The target is a hemerythrin-like domain-containing protein from a Deltaproteobacteria bacterium. The binding site is mostly helical, combining exposed hydrophobic side chains with acidic ones, and the binder is a nanobody. None of these binders has been made or assayed, so every structure and outcome is computed.

Target sequence: MTSFDALESAHRDIVPRLQMLCDAVRDAGEKDQLVFFDEIRVRIEKAHSVDELLEPFMALSTSAFRGFAMNWESIAILDEVLETSSHISEILARGEETVH

Starting nanobody: QVQLVESGGGSVQAGGSLRLSCAASGRTSSLYTMAWFRQAPGKERENVAVIFLRTGLTYYAESVKGRFTISRDNAKNTVYLQMNSLKPEDTAVYYCAATGRYSRESPGPDEFDYWGQGTQVTVSS

This is the structural model for those sequences.
């Protein structure tokens, strides 16, 4: 069984993709989307424990139901973000995370 | 190997509605996205809508936003296109498409590996 560091994975894999998403929605002029995703990005970036990931991951999981009108670039990046956060959440649910 | 079969096309008056269906069979567990495209006479095939199969995210071409809805039956490998407020400009052959490849590129025809044979939609003035 390989050790898994959920916090490191969130910082390494989600934060940069959320930055890309924020850049894409900013370029599209979507201010409400930008506020929503940037707040999530900051919360994950500043997280110091796995417990601090719970609220931002839950917020991400609601994004498909918020009715955002997204262009293709933005929605393709969001799909990556959701896939990645789902993967981390699944590992955490199984208890395979390495404690810091 | 995925096979796609469209149904539900036909003729309607402007302002009317149609619902297209696309049944997928074969190795459907490998699919990431399904989409609807359309091609009018003398025009290039263009994307109408996309659905991401795991996340449920949807995307629409600007010309159909608010009028068309792409959806999926979770119990079946069937995707739908609900077309409301139809206009003569919506007249085209509608194609179902699918791919197992991820891409951030614009959803052009080259990004999709599997295609149905198409179903005609005709909207009269």
């Amino acid at each position: 069984m390989t050790s898994f560091d959920a916090l490191e994975s969130a910082h390494r894999d989600i934060v940069p993709r959320l930055q890309m998403l924020c850049d894409a929605v900013r370029d599209a002029g979507e201010k409400d989307q930008l506020v929503f995703f940037d707040e999530i990005r900051v919360r994950i970036e500043k997280a110091h424990s796995v417990d601090e990931l719970l609220e931002p991951f839950m917020a991400l999981s609601t994004s498909a139901f918020r009715g955002f009108a997204m262009n293709w670039e933005s929605i393709a990046i969001l799909d990556e973000v959701l896939e990645t956060s789902s993967h981390i959440s699944e590992i955490l649910a199984r208890g395979e995370e390495t404690v810091h | 190997q995925v096979q796609l079969v469209e149904s539900g096309g036909g003729s309607v008056q402007a302002g009317g509605s149609l619902r297209l269906s696309c049944a997928a069979s074969g190795r459907t567990s490998s699919l990431y996205t399904m989409a609807w495209f359309r091609q009018a006479p003398g025009k290039e095939r263009e994307n109408v809508a996309v659905i991401f199969l795991r996340t449920g995210l949807t995307y629409y071409a600007e010309s159909v936003k608010g009028r068309f809805t792409i959806s999926r039956d979770n119990a079946k490998n069937t995707v739908y296109l609900q077309m409301n407020s139809l206009k003569p400009e919506d007249t085209a052959v509608y194609y179902c498409a699918a791919t197992g490849r991820y891409s951030r590129e614009s959803p052009g025809p080259d990004e999709f590996d599997y295609w149905g044979q198409g179903t005609q939609v005709t909207v009269s003035s």

Numbering is sequential along each chain, without an antibody scheme, and all mutations are in the binder. At the start, CDR2 lies against the target's Trp72, Ile75, Asp79 and their neighbors, while CDR3 reaches its Trp72 and Glu80. Each trial modifies the running best and is compared with it.

Trial 1 combines Y32H and T33A in CDR1, Y59F in CDR2 and S106N in CDR3, and predicted binding is improved. Phe59 lacks the tyrosine hydroxyl but keeps the packing against the target's Asn71, Trp72 and Ile75. His32 newly grazes the target's Asp79 and Glu83, Ala33 makes no lasting contact, and Asn106 only brushes Trp72, as serine did. No single mutation can be credited, and all four are carried forward.

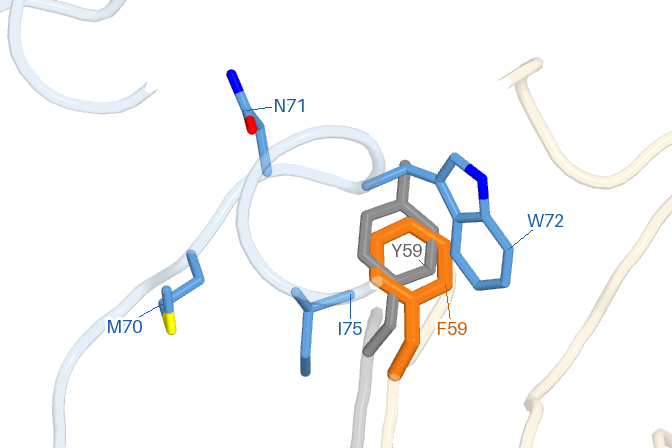
Y59F beside the target's Met70, Asn71, Trp72 and Ile75, with the old side chain gray, the new one orange and target residues blue. Here and below, any dashes link polar atoms that lie close in one sampled model; only those that persist from model to model count as bonds in the text.

Trial 2 makes F52H, L57R, S103T and E105D, which together are expected to reduce affinity sharply. The variant has no reliable docked position, so its contacts are unknown. Previously, Phe52 rested on the target's Trp72 and Asp79, and Leu57 on its Ala64, Ile75, Leu78, Asp79 and Leu82. Polar replacements plausibly suit this largely hydrophobic surface poorly, though the CDR3 mutations beside Trp72 may also contribute.

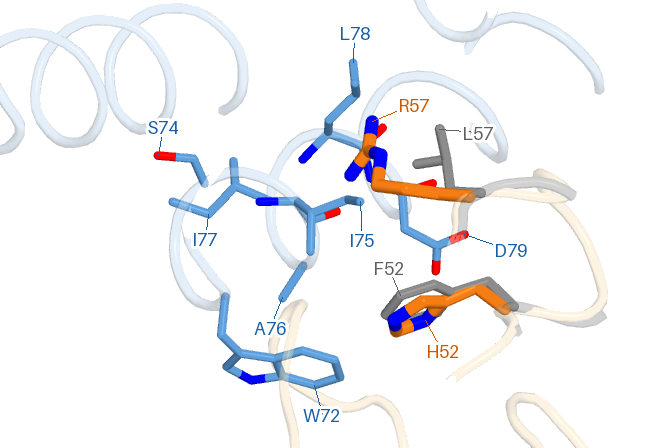
L57R and F52H superimposed on the earlier pose, near the target's Trp72, Ile75, Leu78 and Asp79.

With F52N, Y102F, R104F and E105G in trial 3, predicted binding is greatly reduced. No trustworthy complex emerges. The mutations remove the ring that Phe52 laid on the target's Trp72 and the charge that paired Arg104 with its Glu80, while glycine may loosen CDR3. Any of these could be responsible.

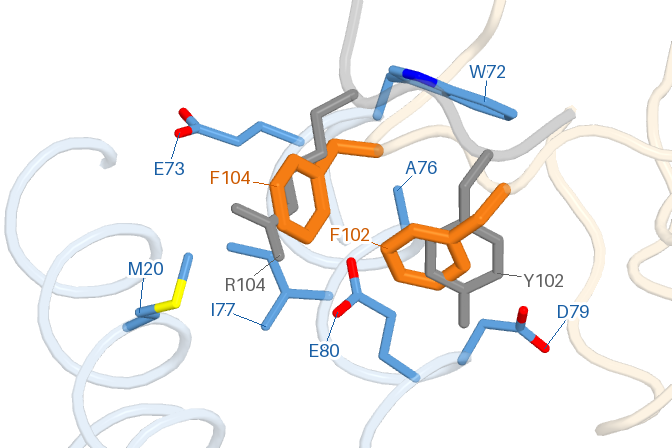
R104F and Y102F overlaid on the earlier pose, with the target's Met20, Trp72, Ile77 and Glu80.

Trial 4 tests T58L in CDR2, and it is expected to enhance affinity. Leucine, like threonine, makes only marginal contact with the target's Ile75, and the binder's Thr55 stops packing against Glu83. The contacts do not explain the gain. Leu58 joins the running best.

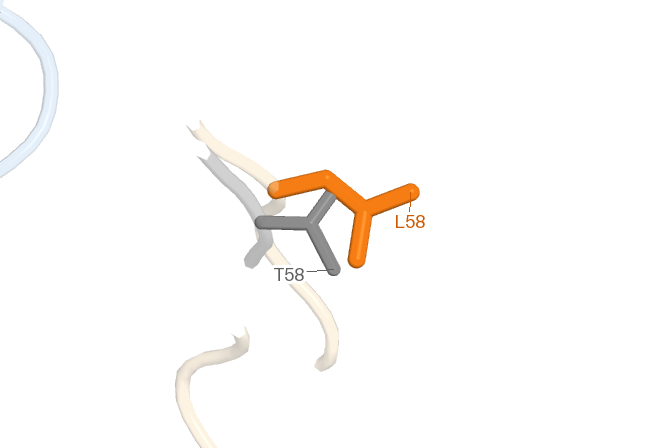
T58L, with no target residue near enough to be drawn.

In trial 5, the reversions H32Y and F59Y accompany Y102R and N106F, and predicted binding is reduced. Tyr32 keeps histidine's hydrogen bond to the target's Asp79 and adds packing, while Tyr59 retains the same partners. Arg102 trades packing on the target's Asp79 and Glu80 for salt bridges to Asp79 and Glu83, and Phe106 settles against Trp72. Attractive new contacts evidently do not guarantee a better design, and the set is discarded.

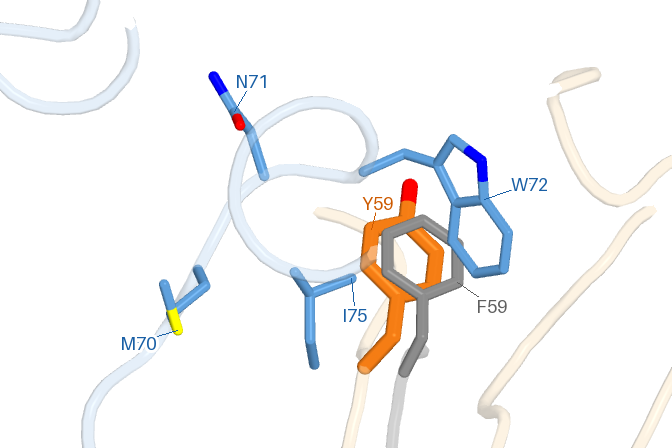
F59Y next to the target's Met70, Asn71, Trp72 and Ile75.

F59V alone, in trial 6, is expected to reduce affinity substantially. Valine still meets the target's Trp72 and Ile75 but no longer reaches Asn71, and new packing between the binder's Arg104 and the target's Ala76 does not compensate. A broad aromatic ring probably covers this patch better than a short, branched side chain.

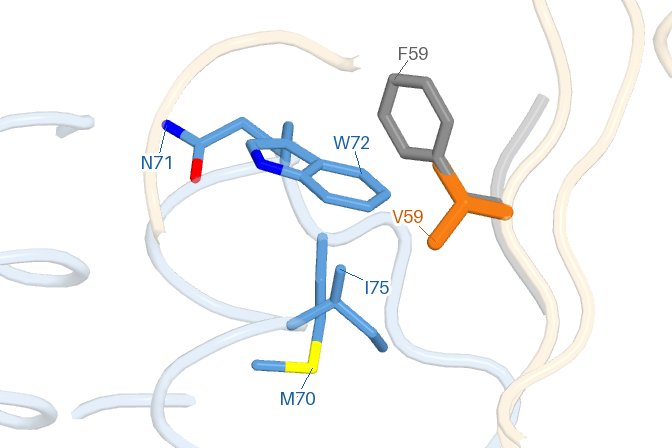
F59V alongside the target's Met70, Asn71, Trp72 and Ile75.

Trial 7 brings together T55F, F59M, N106V and P107Y, and predicted binding falls steeply. Phe55 cannot make threonine's hydrogen bond to the target's Asp79 and lies instead against Leu82, Glu83 and Ser86. Met59 adds the target's Met70 to its partners, Tyr107 stays on Trp72, and Val106 loses touch. Trp72 also loses the packing of the binder's Phe52 and a backbone hydrogen bond with Glu105, although it gains Asn47. These losses may matter, but the mutations cannot be separated.

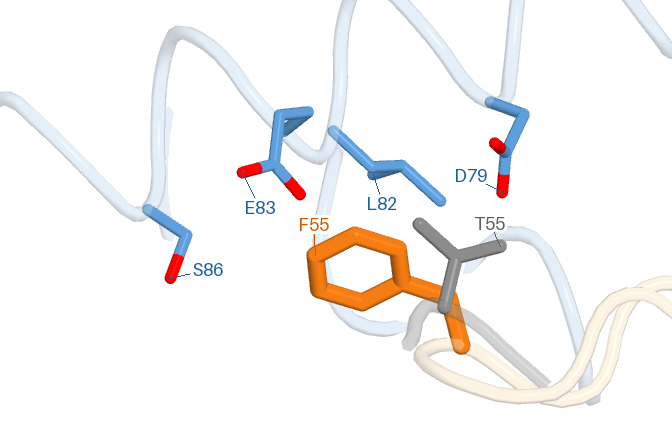
T55F with the target's Asp79, Leu82, Glu83 and Ser86.

Trial 8 introduces R54H, T55N, R104I and P107Y, with a large expected reduction in affinity. The variant cannot be placed with confidence. Both arginines had formed salt bridges, Arg54 with the target's Glu83 and Arg104 with its Glu80, so losing their charge against an acidic helix is a plausible cause. Thr55's hydrogen bond and Pro107's packing are also at stake.

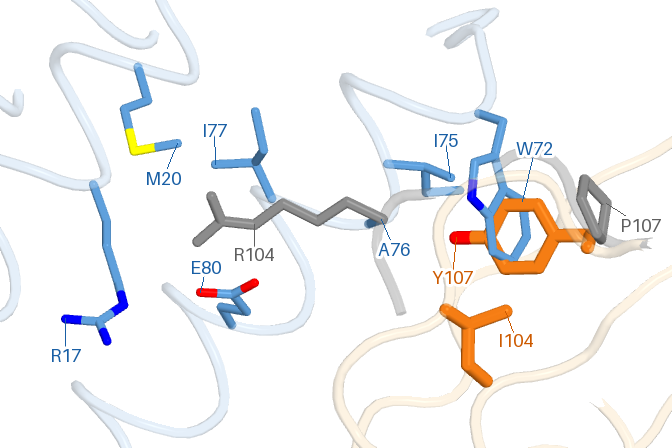
R104I and P107Y laid over the earlier pose, near the target's Arg17, Met20, Trp72 and Glu80.

Trial 9 makes F52L, and predicted binding is essentially unchanged. Leucine keeps the packing on the target's Trp72 and Asp79 but gives up Ile75, while the binder's Tyr102 and Arg104 pick up Ala76 and Tyr102 hydrogen-bonds to Glu80. A sizeable hydrophobic side chain seems sufficient here, even without a ring. Phe52 stays.

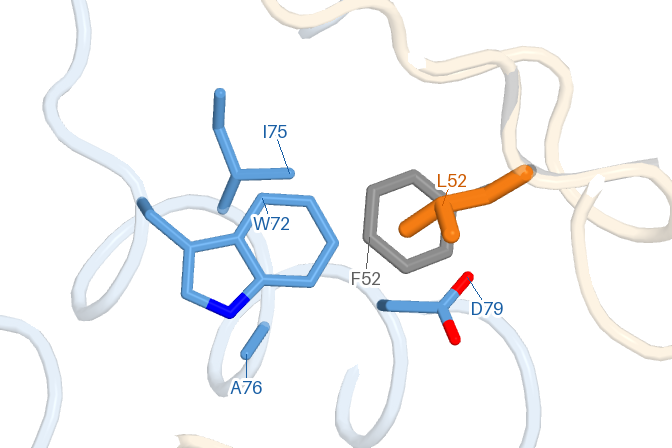
F52L among the target's Trp72, Ile75, Ala76 and Asp79.

N106I, in trial 10, is expected to reduce affinity markedly. Both side chains only skim the target's Trp72, and the binder's Thr55 even regains packing on Glu83, so the contacts offer no explanation. A branched hydrophobic residue may disturb the shape of CDR3.

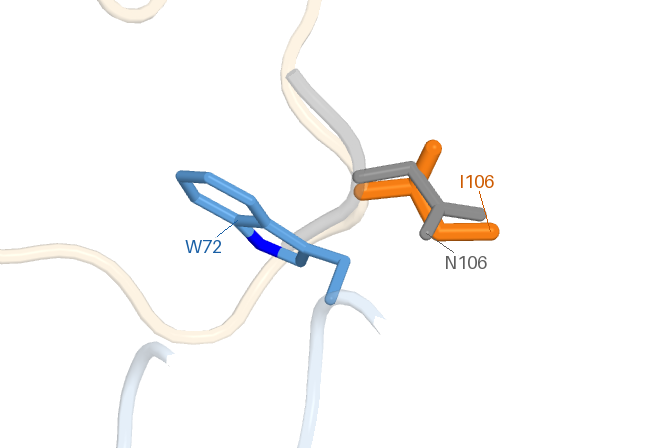
N106I near the target's Trp72.

Trial 11 combines F52R, Y102S, N106S and P107F, and predicted binding is heavily reduced. No dependable binding geometry is found. Phe52 and Pro107 both lay against the target's Trp72, so a charge at one position and a bulky ring in place of the rigid proline could disrupt that fit. The serines may share the blame.

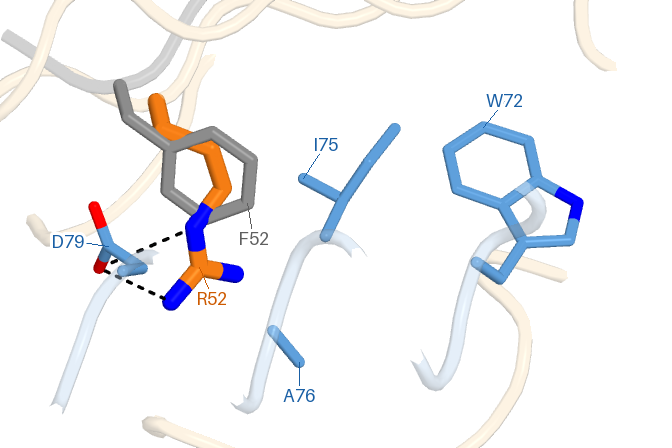
F52R superimposed on the earlier pose, with the target's Trp72, Ile75, Ala76 and Asp79.

Trial 12 tests L57F, which is expected to reduce affinity severely. The ring keeps the target's Ala64, Ile75 and Leu78 and reaches Ser63 and Met70, but abandons Asp79 and Leu82. Since both residues are hydrophobic, shape is the likely reason: leucine seems to nestle along the helix in a way that phenylalanine cannot.

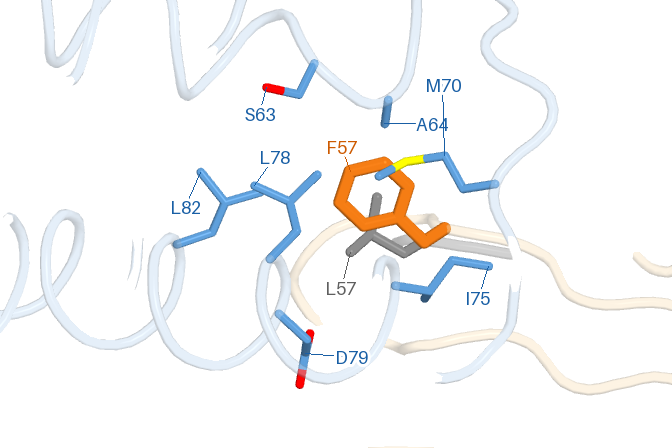
L57F amid the target's Ser63, Ala64, Met70, Ile75, Leu78 and Leu82.

With L58I in trial 13, predicted binding holds about level. Either isomer just grazes the target's Ile75. Elsewhere, the binder's Arg104 gains the target's Ala76 while Tyr102 loses Glu80. This peripheral position appears to accept either aliphatic shape, and Leu58 remains.

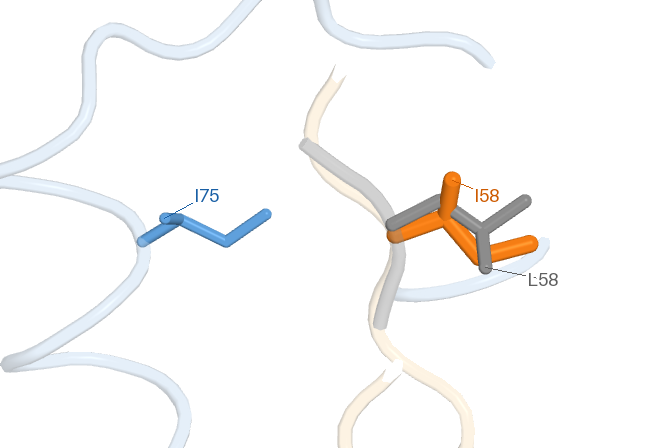
L58I beside the target's Ile75.

Trial 14 makes Y102V in CDR3, and predicted binding is improved. Tyrosine lay against the target's acidic Asp79 and Glu80, whereas valine packs on Trp72. A compact nonpolar side chain may do better by joining the cluster around the tryptophan and leaving the carboxylates less crowded. Val102 enters the running best.

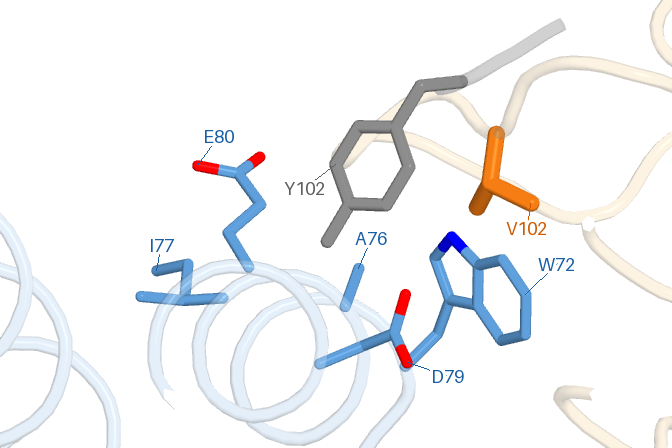
Y102V with the target's Trp72, Ala76, Ile77, Asp79 and Glu80.

E105S, in trial 15, leaves expected affinity about the same. Both residues sit at the fringe of the target's Trp72. The hydrogen bond seen here in earlier designs involved the backbone, which suggests that the glutamate side chain adds little. The mutation is not kept.

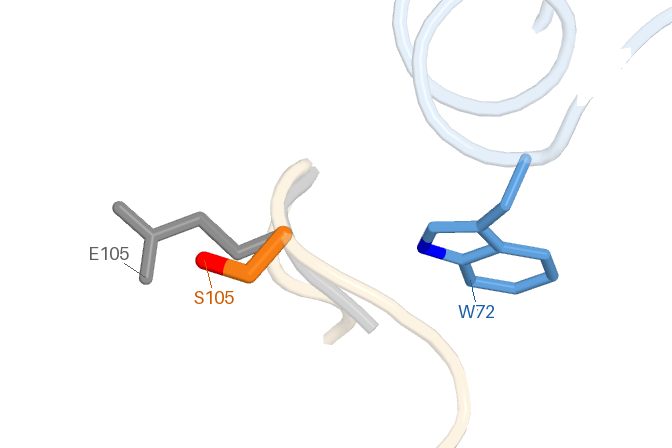
E105S close to the target's Trp72.

Trial 16 tries G56A in CDR2, and predicted binding is practically unchanged. Glycine had no stable contact, and the added methyl group only brushes the target's Ala64, while the binder's Thr55 loses its packing on Asp79. The loop seems to tolerate alanine without benefit, so Gly56 stays.

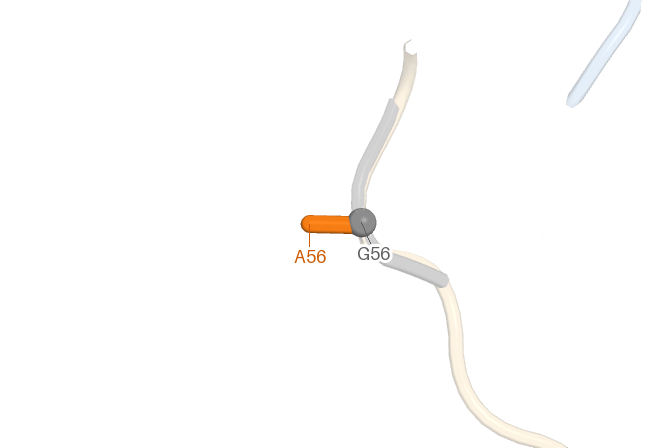
G56A, with no target residue within drawing distance.

The overall best is the design from trial 14, carrying Y32H, T33A, T58L, Y59F, Y102V and S106N. Its modelled interface is confident, and its predicted binding is greatly improved over the start.

Final nanobody: QVQLVESGGGSVQAGGSLRLSCAASGRTSSLHAMAWFRQAPGKERENVAVIFLRTGLLFYAESVKGRFTISRDNAKNTVYLQMNSLKPEDTAVYYCAATGRVSRENPGPDEFDYWGQGTQVTVSS

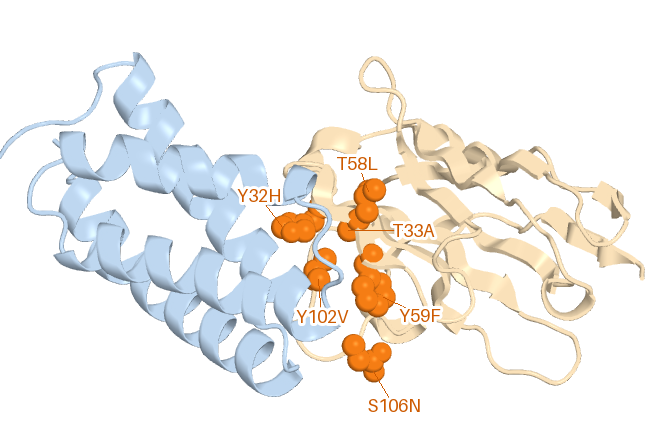
The whole final complex, with the target pale blue, the binder pale orange and side chains that differ from the start as orange spheres.

For this target, the predictions favor a closely fitted hydrophobic center with polar partners along the acidic edge. The binder's Val50, Phe52, Phe59, Val102 and Pro107 surround the target's Trp72, while Leu57 covers the patch around Ile75, Leu78 and Leu82. Position 57 favors leucine, 59 an aromatic ring, 52 phenylalanine or leucine, and 102 valine over tyrosine. Leucine or isoleucine suits position 58, despite little direct contact.

At the edge, His32 and Thr55 hydrogen-bond to the target's Asp79, and Arg54 and Arg104 pair with its Glu83 and Glu80, although Arg104 also lies near the target's like-charged Arg17. These binder residues look worth preserving, but they were only changed in groups. Positions 56 and 105 tolerate the small replacements tried.

The predictions argue most directly against valine at 59, phenylalanine at 57 and isoleucine at 106. Less certainly, they disfavor polar or charged residues at 52 and 57, and aromatic rings in place of Pro107.